Nanobody mutations against an Actinomycetes universal stress protein

A leucine on a helix near the C-terminus of the target, a universal stress protein from Actinomycetes, sat where the nanobody's framework and CDR3 met. Beside it, CDR3 ran along the target's terminal strand. All complexes described here were computer models, and all outcomes were predicted from them rather than measured.

Target sequence: MAVVVGFIPTPVGFDALDTARAQAESRGGPLIVLNVVHSNDEDDPRHASDGDLDAAADRLRGSAVRVDIRQETSDEDISDVLLDTVEKEKAELLVIGLRRERDVARHLLGITPQKLLLSAPCDVLVV

Starting nanobody: DVQLVESGGGLVQPGGSLRLSCAASGFTSSIAAMGWFRQAPGKEREFIGAIRVASGNTFYAVSVKGRFTISRDNSKNTLYLQMNSLRPEDTAVYYCAALVPRSGEGLYKTYWGQGTLVTVSS

Co-folded model of the target and the binder:
């Protein structure tokens, strides 16, 4: 069963990749890594550069399951793009990195965490 | 077994008001947040708003802000949605949801009710 991880290029975002891989491997995969880019905001720290995407791929090299790394540009709410992917992939788990006390990712994610968590059609693992 | 049961739906004229309730029972762990969603026929499910249980903080979708109010009665474990100034586009099945931490670090699950129909029509 598929596992989806919402990726941002921060320390907690990279830690979430490791957690998501372990979950995907225990469930038989695949792992879907999704970075959502808002179409008009190049300076948004949530946007993974090509280097960040390469680093994510390197971190996940040798995974026992298929890994699909995606960056999607959208004008939609980031949480809606994540949830759409969960639905389309029929994922059994969504992994997101939100728990670090001083992680600016929460401020820059552009979502209300309760909306994302309440909306998910599957279990959510918060890292 | 956990249960969320919505009630209070029905037919109301445009400009009218309606109060929905959601009774939560059977939860063995604390509920972290509760919320309301709606789904009109042929449309995607729409987030309406939510309340954090511990703080009482609420937040709302833009489409309903100023017209809808979420509250919770802690003693009855009941979530409310007060809907004012109702419009035909508010016609939908309204669902209650509860966010619950599960066993395991950082794992959350959302439970859903079966829904209650609200029809806004003259």
């Amino acid at each position: 069963m598929a596992v989806v991880v919402g990726f941002i290029p921060t320390p907690v975002g990279f830690d979430a990749l490791d957690t998501a891989r372990a979950q995907a491997e225990s469930r038989g995969g695949p792992l879907i890594v999704l970075n959502v880019v808002h179409s008009n905001d190049e300076d948004d720290p949530r946007h993974a550069s090509d280097g960040d995407l390469d680093a994510a791929a390197d971190r996940l090299r040798g995974s026992a399951v298929r890994v699909d790394i995606r960056q999607e540009t959208s004008d939609e709410d980031i949480s809606d793009v994540l949830l759409d992917t969960v639905e389309k992939e029929k994922a059994e788990l969504l992994v997101i990195g939100l728990r670090r006390e001083r992680d600016v990712a929460r401020h820059l994610l552009g979502i209300t965490p309760q909306k994302l968590l309440l909306s998910a059609p599957c279990d959510v693992l918060v890292v | 077994d956990v249960q969320l049961v919505e009630s209070g739906g029905g037919l109301v004229q445009p400009g009218g008001s309606l109060r929905l309730s959601c009774a939560a029972s059977g939860f063995t762990s604390s509920i972290a947040a509760m919320g309301w969603f709606r789904q009109a026929p042929g449309k995607e499910r729409e987030f309406i708003g939510a309340i954090r249980v511990a703080s009482g903080n609420t937040f709302y979708a833009v489409s309903v802000k100023g017209r809808f109010t979420i509250s919770r009665d802690n003693s009855k474990n009941t979530l409310y949605l007060q809907m004012n100034s109702l419009r035909p586009e508010d016609t939908a099945v309204y669902y209650c949801a509860a966010l619950v931490p599960r066993s395991g670090e950082g794992l959350y699950k959302t439970y859903w009710g079966q829904g209650t129909l609200v029809t806004v029509s003259s």

Residues are numbered sequentially along each chain, not by an antibody scheme.

The first design changed Lys109 to Arg in CDR3, where the lysine only grazed target Asp123. In predicted binding, the variant was improved over the start, and it became the current lead. Arg109 formed a salt bridge with Asp123, probably helped by the reach and broad hydrogen-bonding edge of its guanidinium group.

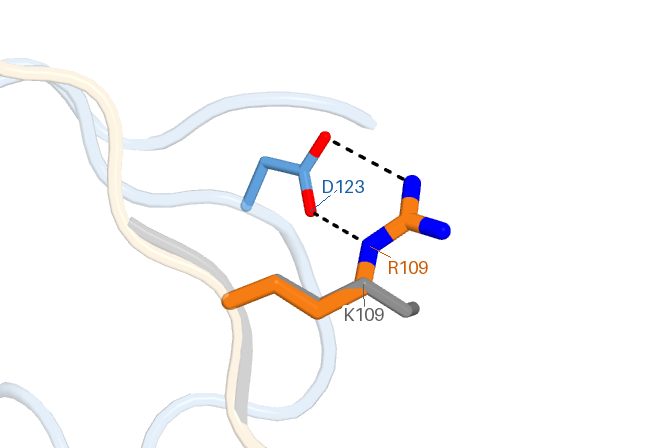
Lys109 to Arg beside target Asp123, with the old side chain gray, the new one orange and the target's residues blue. The close-ups each come from a single predicted structure, whose polar contacts are dashed; the description keeps to bonds found in a majority of the models.

Arg109 to Tyr replaced that salt-bridging side chain with a neutral aromatic one. The mutation was predicted to destabilize the complex greatly, and Arg109 stayed. No reliable pose emerged, although the lost charge pairing with target Asp123 was a plausible cause.

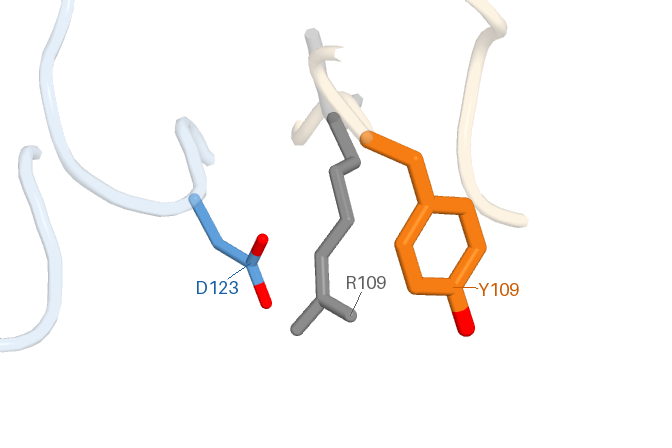
Arg109 to Tyr, overlaid on the earlier design's pose, with target Asp123.

In CDR2, Arg52 to Asn shortened a side chain that lay against target Gln114. The variant's engagement with the target likely intensified, and Asn52 joined the current lead. The asparagine only brushed Gln114, while binder Arg109 now packed against target Asp123 as well as pairing with its charge. Removing a long side chain may have let the nanobody settle more closely elsewhere.

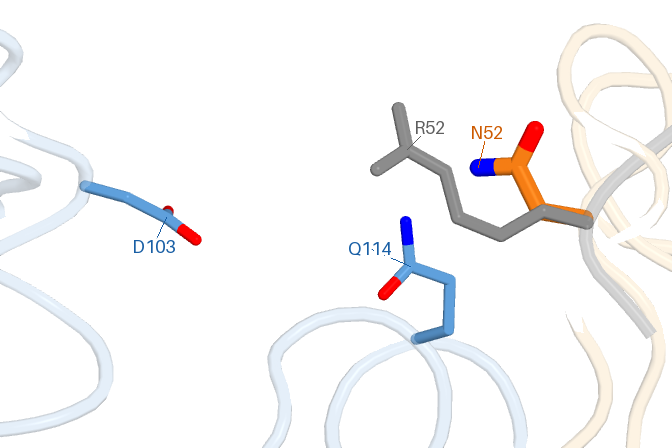
Arg52 to Asn, with target Asp103 and Gln114.

Tyr108 to Asn altered a CDR3 residue that packed against target Leu117 and Val126 and made a backbone-to-backbone hydrogen bond with target Val124. Placed in the current lead, it shifted predicted binding sharply for the worse and was dropped. The variant could not be positioned with confidence. Asparagine offers the same backbone groups, so the loss probably came from removing the ring that covered those hydrophobic residues.

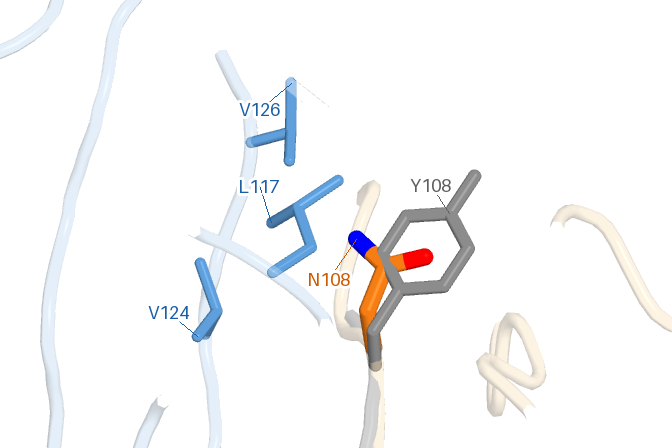
Tyr108 to Asn, with target Leu117, Val124 and Val126.

Gly35 to Tyr put a large ring at a CDR1 position that had made only glancing contact with target Leu118. In modelled binding, the variant was severely impaired, and the glycine was kept. There was no dependable pose to inspect, but the ring may have filled the space that Leu118 needed.

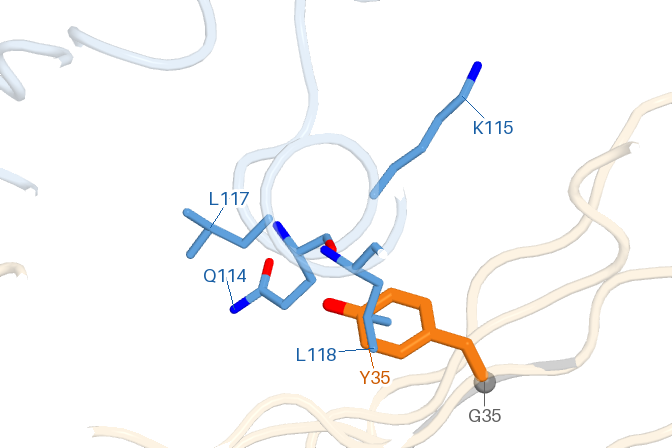
Gly35 to Tyr, overlaid on the earlier design's pose, with target Gln114, Lys115, Leu117 and Leu118.

Next door, Met34 to Trp enlarged another CDR1 residue at the fringe of target Leu118. The computed stability of the complex was about unchanged, and the current lead kept Met34. The tryptophan had no consistent contact with the target. Binder Phe59 gained packing on target Ile111, and binder Thr110 a hydrogen bond to the backbone of Leu118, without evident benefit. Side chain 34 probably faced away from the interface.

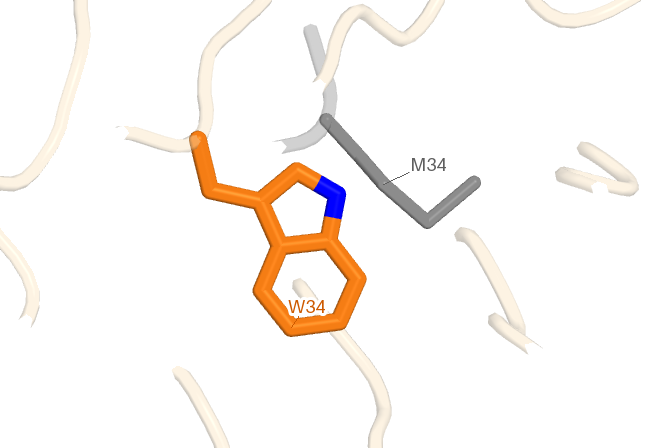
Met34 to Trp, with no target residue near enough to be drawn.

Glu105 to Asp shortened an acidic CDR3 residue that skimmed target Leu125. Engagement with the target likely remained steady, and the mutation was not carried forward. The aspartate made only faint contact with target Arg99, Leu125 and Val126, suggesting that neither acid contributed much.

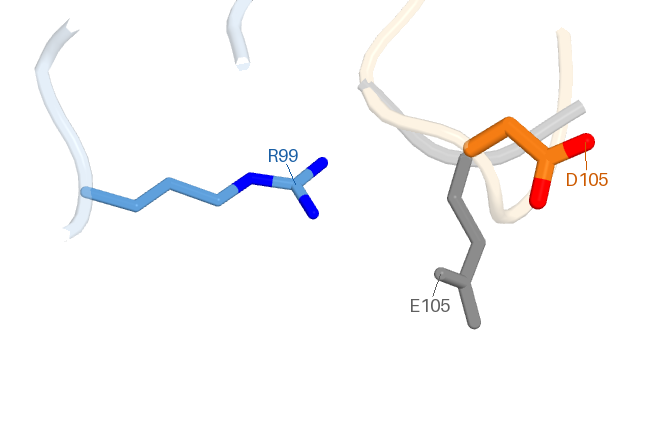
Glu105 to Asp, with target Arg99.

Ala50 to Trp added bulk in CDR2, where the alanine just reached target Leu118. In the current lead, it moved predicted binding far in the unfavorable direction, so Ala50 remained. The tryptophan packed against target Thr112, Gln114 and Leu118. At target Asp123, binder Arg102 gained a salt bridge while binder Arg109 lost its packing. The ring may have wedged the helix out of its preferred seat, at a cost the added contacts could not repay.

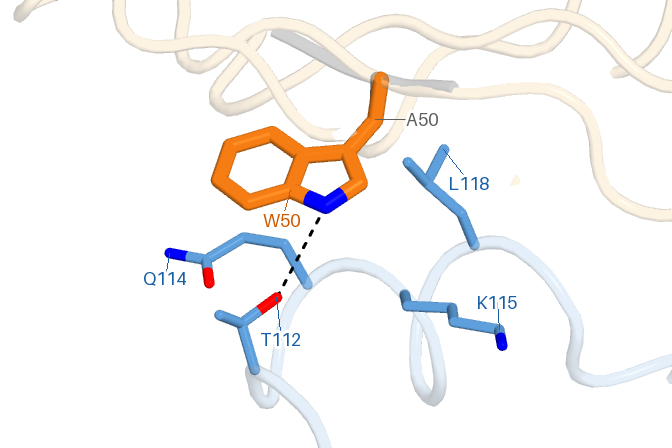
Ala50 to Trp, with target Thr112, Gln114, Lys115 and Leu118.

Arg109 to Asp reversed the charge of the CDR3 residue that both packed against target Asp123 and formed a salt bridge with it. Predicted binding was heavily impaired, and the design was set aside. No trustworthy pose was obtained. A short acid facing another acid would be expected to turn attraction into repulsion.

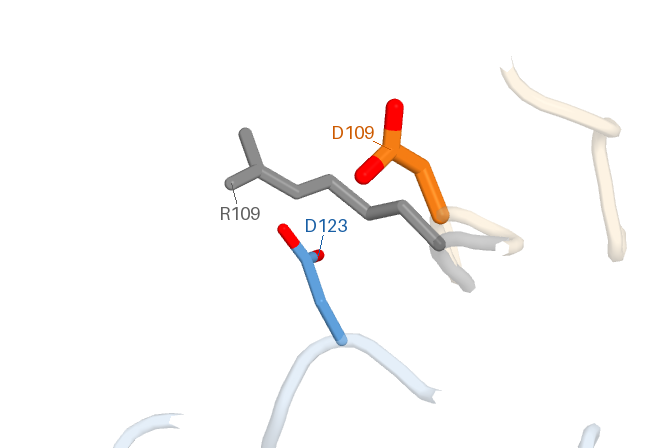
Arg109 to Asp, overlaid on the earlier design's pose, with target Asp123.

Gly106 to Thr added a branched side chain where the CDR3 backbone was hydrogen-bonded to the backbone of target Val126. This left the modelled complex about as stable as before, and Gly106 was retained. The hydrogen bond survived, although the pose shifted: binder Phe47 picked up target Ile111, and binder Phe59 traded target Thr112 for target Leu109 and Gly110. The position probably tolerated threonine because its bond ran through the main chain.

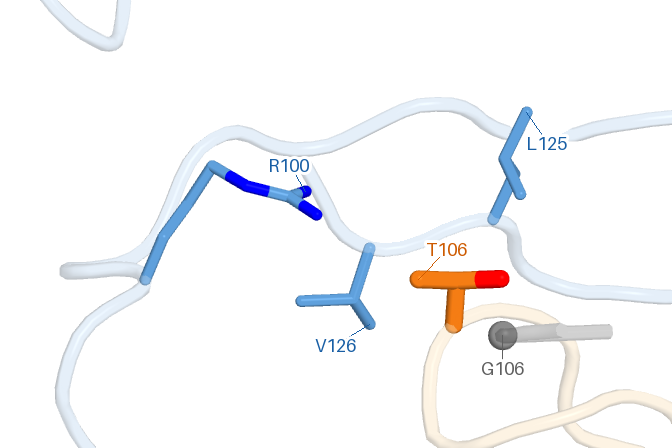
Gly106 to Thr, with target Arg100, Leu125 and Val126.

Thr110 to Val exchanged a hydroxyl for a methyl in CDR3. The threonine had hydrogen-bonded to the backbone of target Leu117 and rested on target Leu118. The variant's engagement likely faded a great deal, and the current lead stood. Its pose was uncertain, but because the two side chains are nearly the same shape, the missing hydrogen bond was the likeliest explanation.

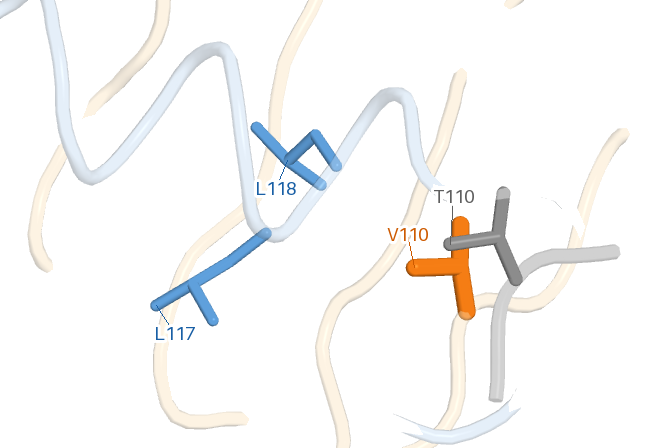
Thr110 to Val, with target Leu117 and Leu118.

Gly35 to Ala added only a methyl at the CDR1 position that grazed target Leu118. Introduced into the current lead, it shifted predicted binding unfavorably and was not kept. The alanine now packed against Leu118, which may have amounted to crowding. Together with the larger penalty for tyrosine, this suggested that the leucine needed the room left by glycine. Binder Phe59 also lost contact with target Thr112.

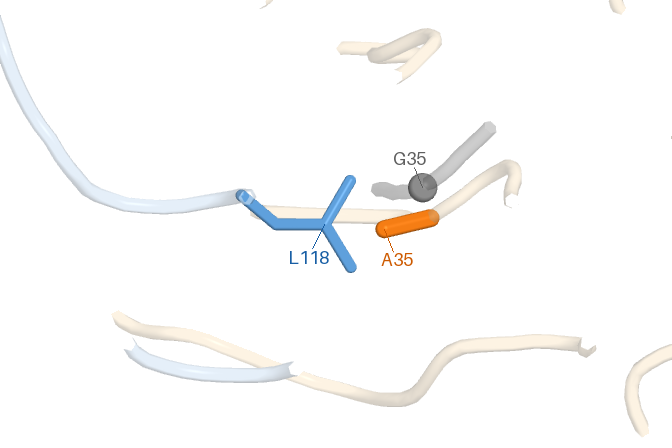
Gly35 to Ala, with target Leu118.

At the base of CDR3, Ala97 to Val enlarged another small residue in light contact with target Leu118. In computed binding, the variant was greatly impaired, so Ala97 stayed. The valine pressed against Leu118, and binder Thr110 lost its hydrogen bond to the backbone of target Leu117. The extra bulk probably nudged the helix away from that partner.

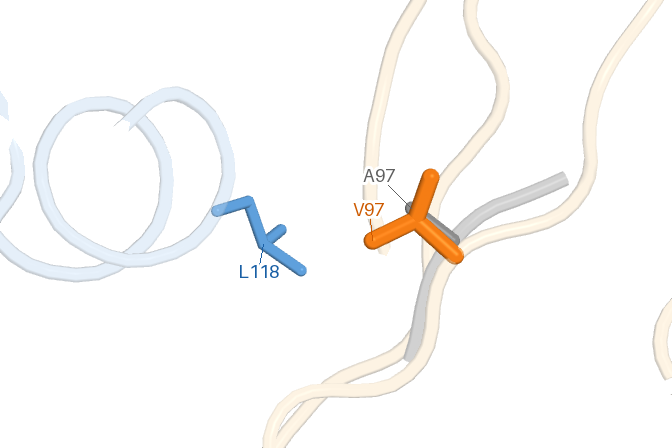
Ala97 to Val, with target Leu118.

Arg102 to Leu removed a charge from CDR3. This arginine had formed a salt bridge with target Asp123 in the starting design but had no persistent target contact in the current lead. The mutation was predicted to stabilize the complex and was carried forward. Leu102 only brushed Asp123, so the contacts did not explain the gain. With binder Arg109 serving that acid, a second arginine nearby may have been a liability.

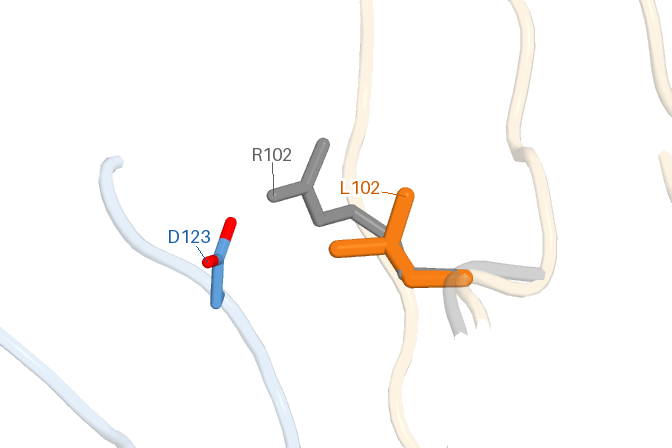
Arg102 to Leu, with target Asp123.

Arg109 to Lys restored the starting residue where arginine had packed and paired with target Asp123. The variant's engagement with the target likely weakened, and Arg109 was kept. Lysine made the salt bridge this time but lacked the packing, suggesting that arginine's flat guanidinium group contributed something beyond charge.

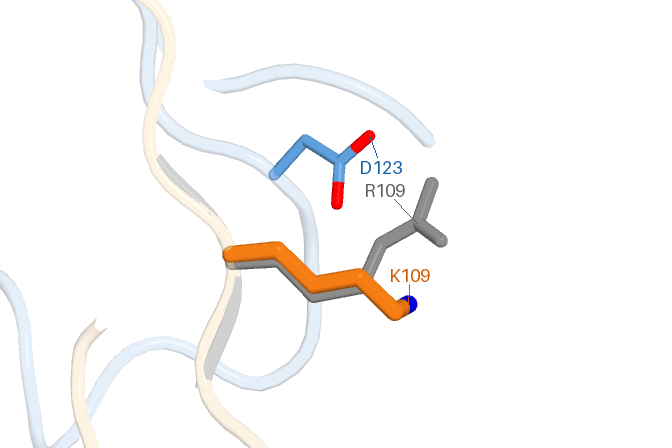
Arg109 to Lys, with target Asp123.

The best design overall combined Lys109 to Arg, Arg52 to Asn and Arg102 to Leu. It was predicted to bind far better than the start, and its interface was modelled with confidence.

Final nanobody: DVQLVESGGGLVQPGGSLRLSCAASGFTSSIAAMGWFRQAPGKEREFIGAINVASGNTFYAVSVKGRFTISRDNSKNTLYLQMNSLRPEDTAVYYCAALVPLSGEGLYRTYWGQGTLVTVSS

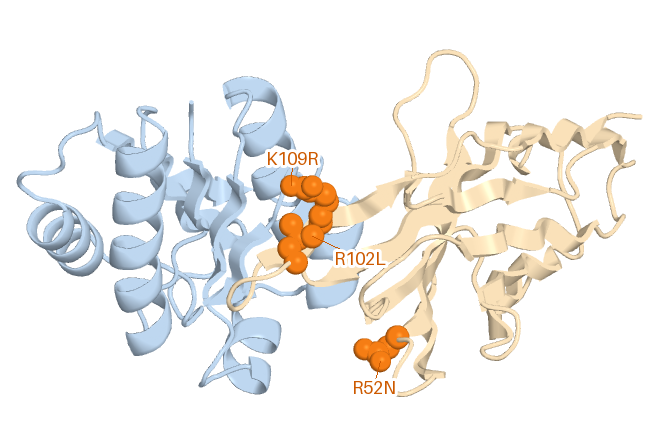
The whole final complex, with the target pale blue, the binder pale orange and the side chains that differ from the start as orange spheres.

Taken together, the predictions favored a binder that cupped the target's helix and paired with its terminal strand. On the helix, binder Phe37 covered target Leu118 and Ser119, binder Leu99 met target Leu117 and Leu118, and binder Ala33, Phe47 and Phe59 shared the surface around target Thr112, Gln114 and Lys115. None of these binder residues was varied, so their roles rested on modelled contacts alone. Along the strand, binder Gly106 and Tyr108 made backbone hydrogen bonds to target Val126 and Val124, with binder Leu107 against target Leu125.

The favored binder side chains were an aromatic ring at 108, a hydroxyl at 110 for the backbone of target Leu117, and arginine at 109 for target Asp123, where lysine was poorer and tyrosine or aspartate far poorer. Asparagine at 52 and leucine at 102 were preferred to arginine, while positions 34, 105 and 106 tolerated the one substitution each received. The predictions consistently disfavored added bulk at binder positions 35, 50 and 97, where glycine and alanine residues appeared to leave room for target Leu118.